Fitting a nanobody to a YAR1-like ankyrin repeat protein

This site asks a binder to cover nonpolar side chains while accommodating the charges and exposed backbone beside them. The target is a Pyronemataceae protein similar to the ankyrin repeat-containing protein YAR1, and the binder is a 114-residue nanobody. Nothing here is measured in a laboratory: the structures are computed, and each effect is judged from a model's assessment of the interface.

Target sequence: MTTTYTPATLSEEQIDDLLYFARAGETDDFLKTLEDIKTATKSNGIEILLATRDEHSSNSVLHMTAANGHLELTKKILSILPAPPTPDAVPFELLSQKNSGGNTPLHWAALNGHLEVVKILVMAANADPTITNNVGHDAVYEAQLNDKNDVVDWLLKHCDGLEEVVAGDLGEAEGAEASGDAEEEVETIDMDDEEAAREKLKQLAV

Starting nanobody: QVQLVESGGGLVQAEGSLRLSCLVSGDMSDFDSLGWYRQAPGKQREFVARIVLEDFLQYADSVRGRFTISKDNSKKTLYLQMGSLQPEDTAVYYCRLDKDGVYWGQGTQVTVSS

Predicted structure:
Amino acid sequence: MTTTYTPATLSEEQIDDLLYFARAGETDDFLKTLEDIKTATKSNGIEILLATRDEHSSNSVLHMTAANGHLELTKKILSILPAPPTPDAVPFELLSQKNSGGNTPLHWAALNGHLEVVKILVMAANADPTITNNVGHDAVYEAQLNDKNDVVDWLLKHCDGLEEVVAGDLGEAEGAEASGDAEEEVETIDMDDEEAAREKLKQLAV
Amino acid sequence: QVQLVESGGGLVQAEGSLRLSCLVSGDMSDFDSLGWYRQAPGKQREFVARIVLEDFLQYADSVRGRFTISKDNSKKTLYLQMGSLQPEDTAVYYCRLDKDGVYWGQGTQVTVSS
Repeated sequence: MTTTYTPATLSEEQIDDLLYFARAGETDDFLKTLEDIKTATKSNGIEILLATRDEHSSNSVLHMTAANGHLELTKKILSILPAPPTPDAVPFELLSQKNSGGNTPLHWAALNGHLEVVKILVMAANADPTITNNVGHDAVYEAQLNDKNDVVDWLLKHCDGLEEVVAGDLGEAEGAEASGDAEEEVETIDMDDEEAAREKLKQLAV
Repeated sequence: QVQLVESGGGLVQAEGSLRLSCLVSGDMSDFDSLGWYRQAPGKQREFVARIVLEDFLQYADSVRGRFTISKDNSKKTLYLQMGSLQPEDTAVYYCRLDKDGVYWGQGTQVTVSS
């Protein structure tokens, strides 16, 4: 019998509050809100976290904490989730959830250069660095595009299979044989900027 | 090169306790992960408990509340305090360090009799 978790049924306000505190990194307020929701819905923390998705971007609480480098809150959320039972175990589904751009939480931590969040997602939760977003990029590629060299170096050293994927991606980019020519630090991408770009795309596509 | 040496295994009655030790021959600081895994005969090696990024403690659901992981940097030793032991805890217990590479100990046998 396969054990599955059913997402809780949450109000818009409950979702918005959790996402707000996750984005802001307000650990105590997040945890208090989570306990209040458990009581109100009679759901457990896993069911609530699975249900907490932004209506438009599909960002989860882990997307929010990862994008903004909130290591402490990321750790607290991971403590609620089941630990991987083996080193090769498939990660719990929240770790692999894609937002509307196809980005996982690991993509966001990597592209914004939050190395300690990258490490905790991979080492404690088996986050899969080979997942590609809607433009075919894995987390290493996004980190490279954003000049997050410490993240690139760490992922390539500690995760098997990425060297082949990254080399292929770089080799297939126009004129990019080892295009590590730009060492300039790129600013982090605000999730508001992704949301604005996504909203514009919705206007054009729909 | 880092070497890991486990000790403290043995035979114990159900509901009993054991304390495992893992001596780390090299620098024990600034690791990515340091922890315990176990393998029963005919099964895959499974996670038991670990310390991630020096201070994030993680336990398998099957041992949560019964086992406690800790370390002593001055003694270069990782510990696993095992309480309320059951026959299903019978396994070879391995120490693992993730730092500049992946390092495993040779293991220590724990046998829990009913």

Numbering runs sequentially along each chain, without an antibody scheme. The target offers helical residues, including Lys75, Lys119, Ile120, Met123, Ala124, Trp154 and His158, and a loop from Ala83 to Pro87. The nanobody's CDR2 lies over Ile120 and Ala124, its CDR1 and CDR3 reach Met123 and His158, and its framework meets the loop. Each design edits the parent sequence, meaning the best nanobody so far.

V52Y with F56V, both in CDR2, is predicted to reduce affinity sharply. In the parent sequence, Val52 and Phe56 together cover target Ile120 and Ala124. The edits move the aromatic bulk from one position to the other, but no reliable pose emerges to show what happens to those contacts.

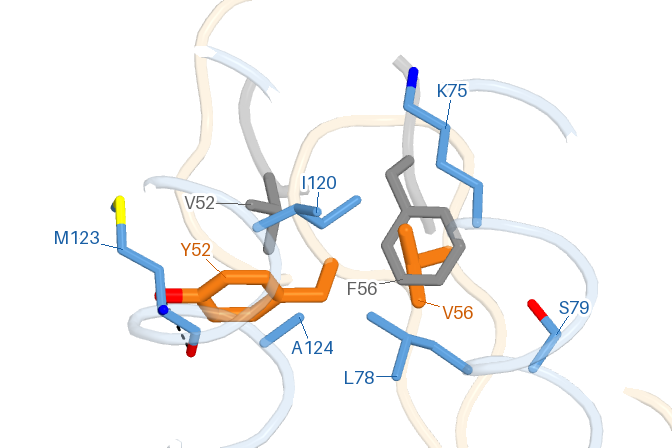
F56V and V52Y near target Lys75, Ile120 and Ala124, with old side chains gray, new ones orange and target residues blue. In every panel, a dashed line is a polar contact in that particular model; the discussion ignores those that don't recur across predictions.

Introduced into the parent sequence, V52W with L53M produces a predicted loss in binding. Met53 keeps leucine's contacts with target Lys119 and Ile120, while Trp52 trades Ile120 for Met123. The binder's Asp32 loses its hydrogen bonds to target Trp154 and His158, so the bulky indole may be displacing the neighboring loop.

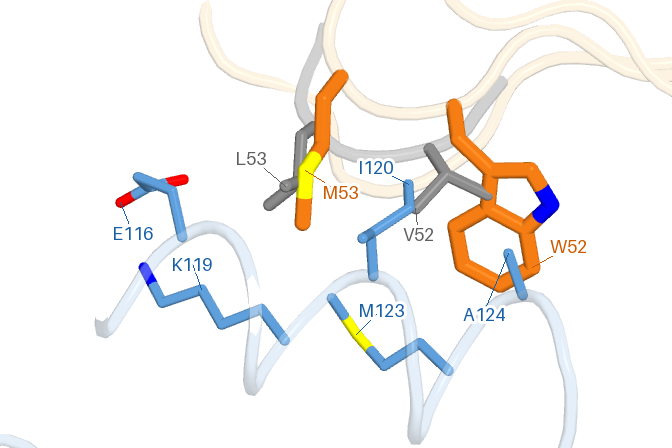
L53M and V52W beside target Lys119, Ile120, Met123 and Ala124.

With L53Y and Q58N in CDR2, modelled affinity falls. Tyr53 adds a hydrogen bond to target Glu116 and contact with Met123. However, the shorter Asn58 stops packing against target Ala124, though it still bonds to that backbone, and binder Asp32 loses Lys119 and Trp154. The additions apparently cannot offset the losses.

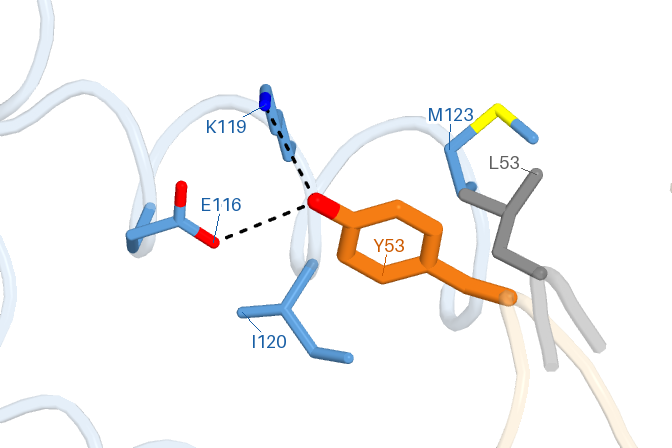
L53Y near target Glu116, Lys119, Ile120 and Met123, with the old binder laid onto the new pose.

D100G with V102T, in CDR3, probably makes a better binder, by prediction. Asp100 only grazes target Lys157, and neither new residue makes a lasting contact. Elsewhere, binder Phe47, Arg50 and Val52 gain contacts with target Pro85, Pro84 and Met123 respectively, while Asp32 gives up Lys119 and Trp154. The effect seems indirect, and both edits enter the parent sequence.

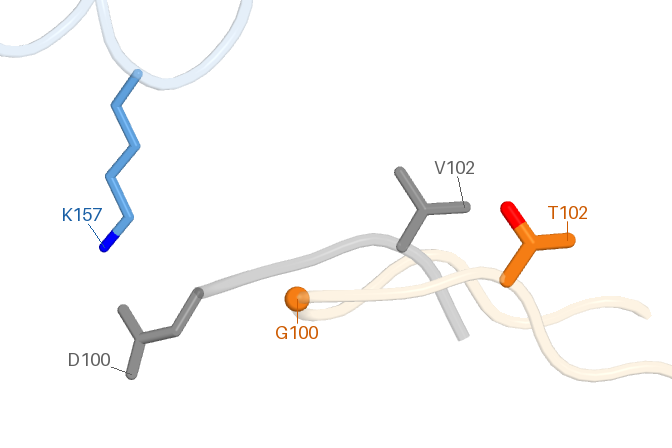
D100G and V102T with target Lys157.

For M28I with G100D, the computed verdict is inconsequential. CDR1 position 28 stays clear of the target. The restored Asp100 forms a salt bridge with target Lys157 and binder Asp32 regains Lys119 and Trp154, but the contacts just gained by Phe47, Arg50 and Val52 disappear. The two arrangements seem comparable, and the parent sequence stays.

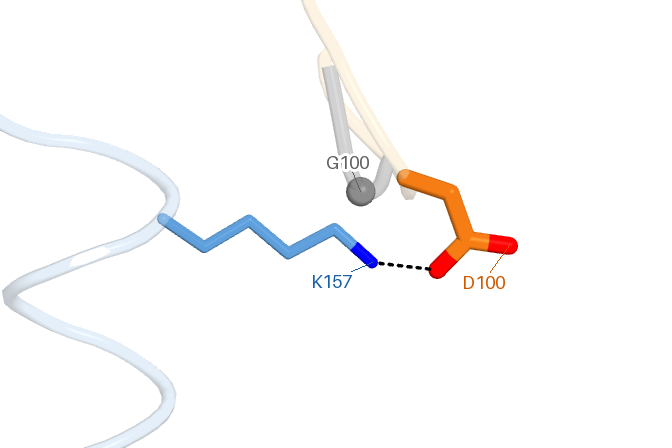
G100D beside target Lys157, with the old binder laid onto the new pose.

With D32E and V52F, predicted binding goes down steeply. The longer Glu32 keeps target Met123 and adds hydrogen bonds to Trp154 and His158. Phe52 touches Met123 and Ala124 as valine does, while binder Arg50 loses its bond to the Pro84 backbone. These contacts hardly explain so large a drop, though crowding by the ring is plausible.

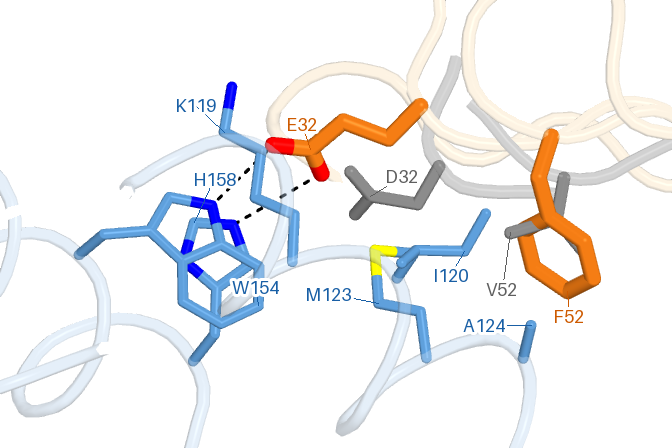
D32E and V52F among target Met123, Ala124, Trp154 and His158.

R50Y with D55Q, in CDR2, is predicted to weaken affinity greatly. The parent's Arg50 hydrogen bonds to the backbone of target Pro84, and its Asp55 pairs with Lys75. Neutral glutamine cannot reproduce that salt bridge, but without a trustworthy pose the cause remains open.

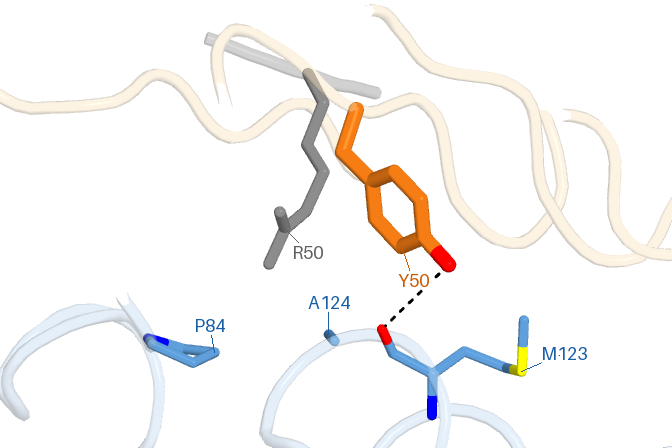
R50Y near target Pro84, Met123 and Ala124.

D32L with R50S produces a predicted gain in binding. Where Asp32 touches only target Met123, Leu32 also packs against Trp154 and His158, a largely nonpolar patch that plausibly suits an uncharged side chain. Ser50 gives up the Pro84 bond, yet the framework engages the target loop more closely: Tyr37 meets Pro87, while Phe47 meets Ala83 and forms a backbone hydrogen bond with Pro85. Either edit could be responsible, and both join the parent sequence.

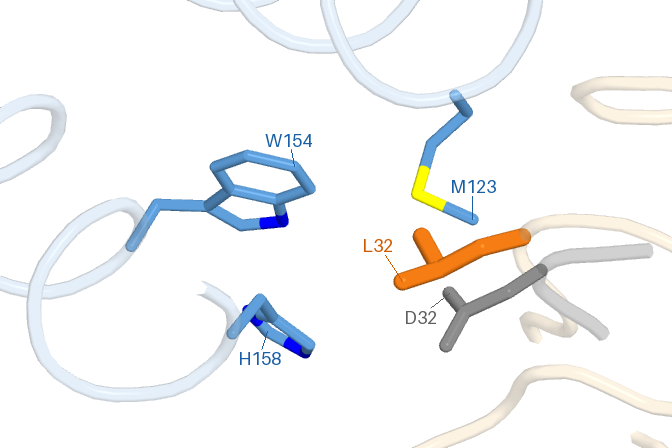
D32L against target Met123, Trp154 and His158.

When L32R and V52R modify the binder, its expected affinity falls. The pose shifts, with Arg32 leaving target Trp154 and His158 and Arg52 leaving Ile120 and Met123. Both arginines find backbone hydrogen bonds, but binder Phe47 and Gln58 lose theirs. Long, charged side chains appear to be poor substitutes for compact nonpolar packing here.

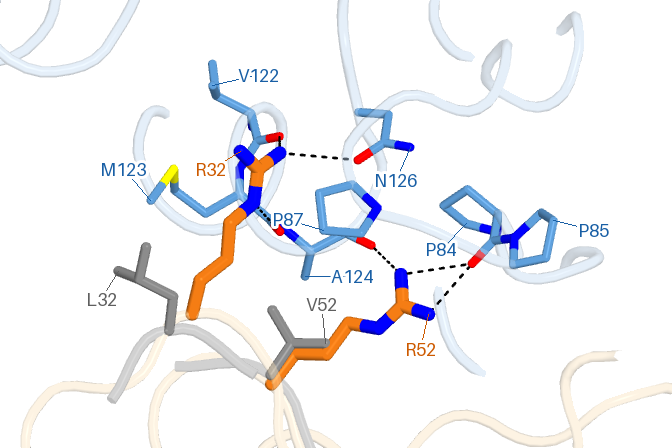
L32R and V52R near target Pro84, Val122, Met123, Ala124 and Asn126, with the old binder laid onto the new pose.

L34I with D98R is probably a neutral change in the model. CDR1 position 34 has no lasting target contact, and in CDR3 Arg98 rests against target Met123 just as Asp98 does. Charge seems to matter little to that contact. Neither edit is kept.

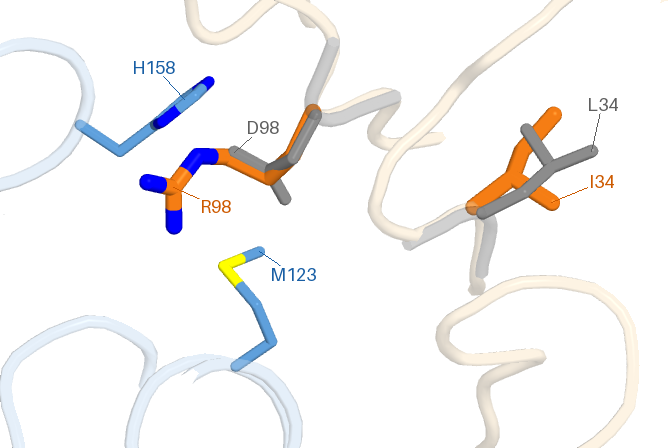
D98R and L34I near target Met123 and His158.

The computed verdict on V52M with Q58I is strongly detrimental. Val52 touches target Ile120, Met123 and Ala124, whereas Met52 keeps only Ala124. Ile58 has no side-chain amide to hydrogen bond with the Ala124 backbone and merely brushes the surface. Both edits thin the contacts around the same spot.

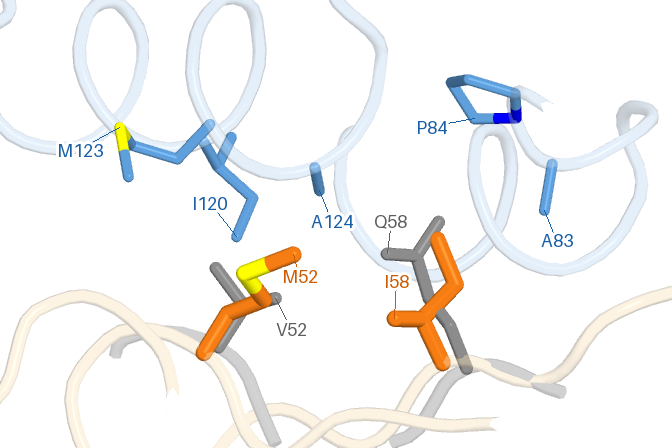
V52M and Q58I near target Ala83, Ile120, Met123 and Ala124.

With V52L and Y59V in CDR2, predicted binding drops a long way. Leu52 loses target Ile120, and binder Phe47 stops packing against Ala83 and Pro85. Position 59 only skims target Ala83 in either form. Even one extra carbon at 52 may spoil the fit, although Tyr59 could also be supporting the nanobody's own structure.

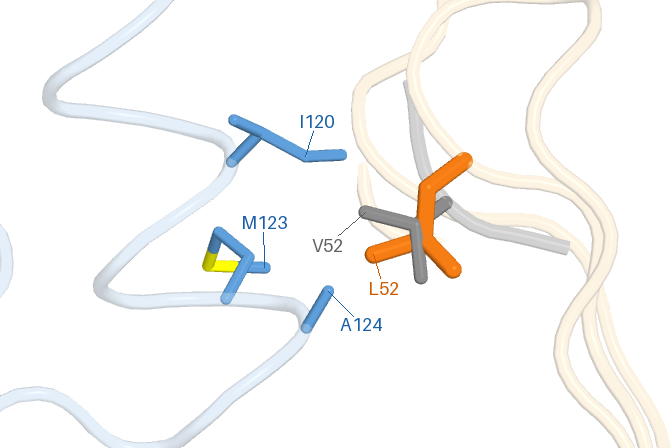
V52L beside target Ile120, Met123 and Ala124.

F56M with G100L is predicted to lower affinity substantially. Met56 touches the same target residues as Phe56, namely Lys75, Leu78, Ile120 and Ala124, and Leu100 adds contact with Lys157. The contacts do not explain the result. A flexible methionine may fill the space less well than a ring, or leucine may distort CDR3.

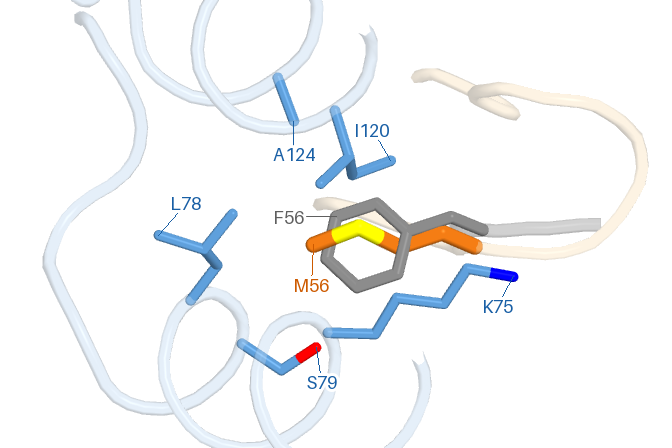
F56M among target Lys75, Leu78, Ile120 and Ala124.

L32I with L53S produces a large predicted loss in binding. Ile32 exchanges target His158 for Lys119. Ser53 abandons leucine's packing against Lys119 and Ile120, making a backbone hydrogen bond to Lys75 instead. Binder Val52 also loses Met123 and Phe56 loses Ala124, suggesting that the whole nonpolar cluster loosens.

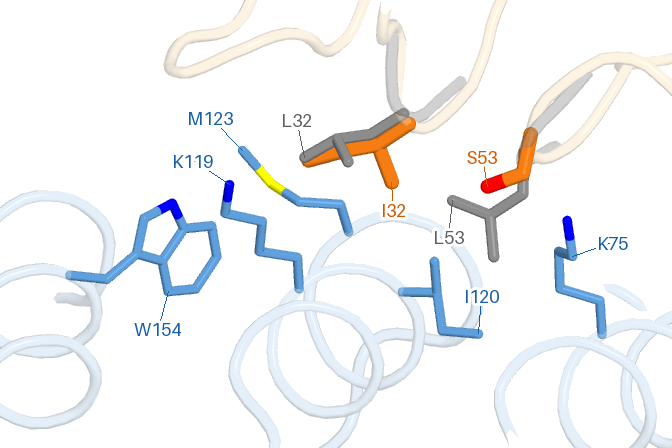
L32I and L53S near target Lys75, Lys119, Ile120, Met123 and Trp154, with the old binder laid onto the new pose.

With S33G and G100D, modelled affinity rises. The parent's Ser33 grazes target Met123 and its Gly100 grazes His158, while neither replacement holds a steady contact, so the contacts offer no explanation. Asp100 is neutral in its earlier pairing, which hints that glycine helps CDR1 settle, but the background differs. Both edits enter the parent sequence.

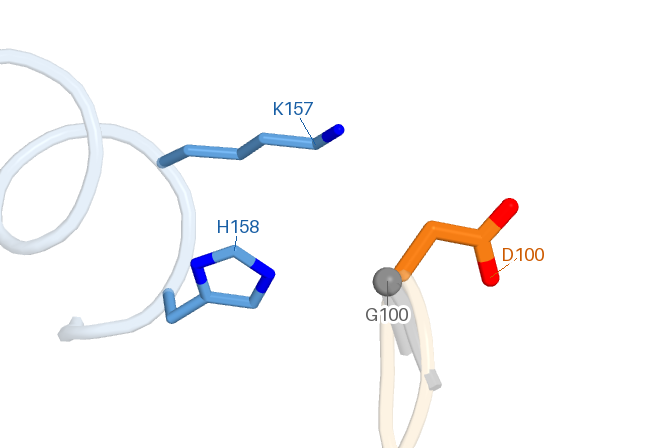
G100D near target Lys157 and His158.

G33S with D100K probably makes a worse binder, according to the prediction. Ser33 again brushes target Met123, and Lys100 comes just within reach of Lys157. Like-charge repulsion or the loss of glycine could account for the decline, and the parent sequence stays.

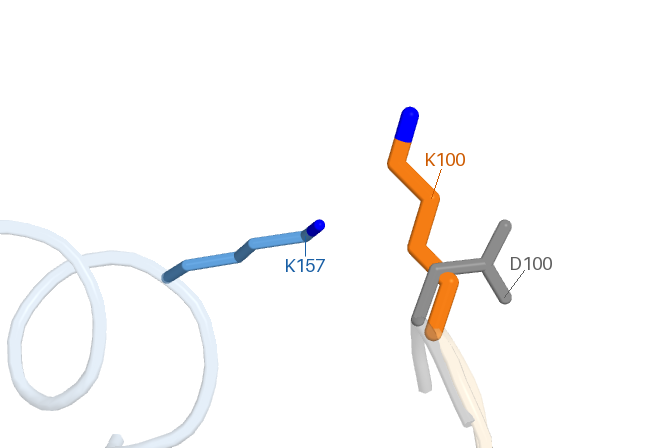
D100K beside target Lys157.

The best design carries D32L, S33G, R50S and V102T, with position 100 back at aspartate. It has a confidently modelled interface and is predicted to bind far better than the start.

Final nanobody: QVQLVESGGGLVQAEGSLRLSCLVSGDMSDFLGLGWYRQAPGKQREFVASIVLEDFLQYADSVRGRFTISKDNSKKTLYLQMGSLQPEDTAVYYCRLDKDGTYWGQGTQVTVSS

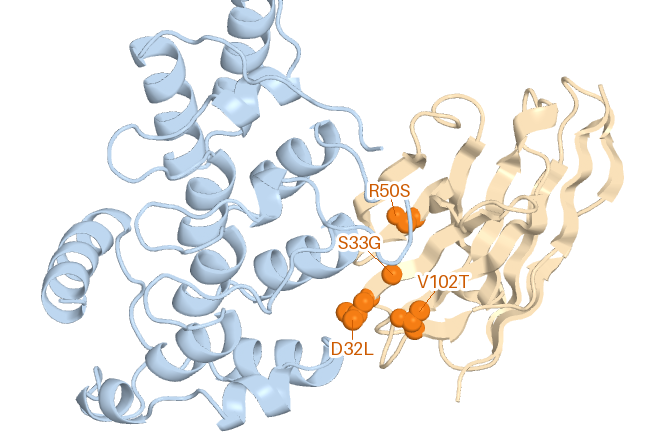
The whole final complex, with the target pale blue, the binder pale orange and side chains that differ from the start as orange spheres.

The predictions favor a closely fitted nonpolar core, though every edit comes paired, so individual preferences remain inferences. Over target Ile120, Met123 and Ala124, the binder does best with small, branched Val52, flanked by Leu53 and aromatic Phe56. Leu32 suits the patch formed by target Met123, Trp154 and His158. Around this core, binder Asp55 supplies an acid for Lys75, Gln58 supplies an amide for the Ala124 backbone, and the Lys99 backbone bonds to His158. Framework Tyr37, Phe47 and Trp104 lay aromatic rings against the target's proline-rich loop.

Small residues at binder positions 33 and 50 accompany predicted gains, and position 98 tolerates either charge. The predictions discourage anything larger than valine at 52, replacing Leu53 or Phe56, and trading core packing for extra hydrogen bonds.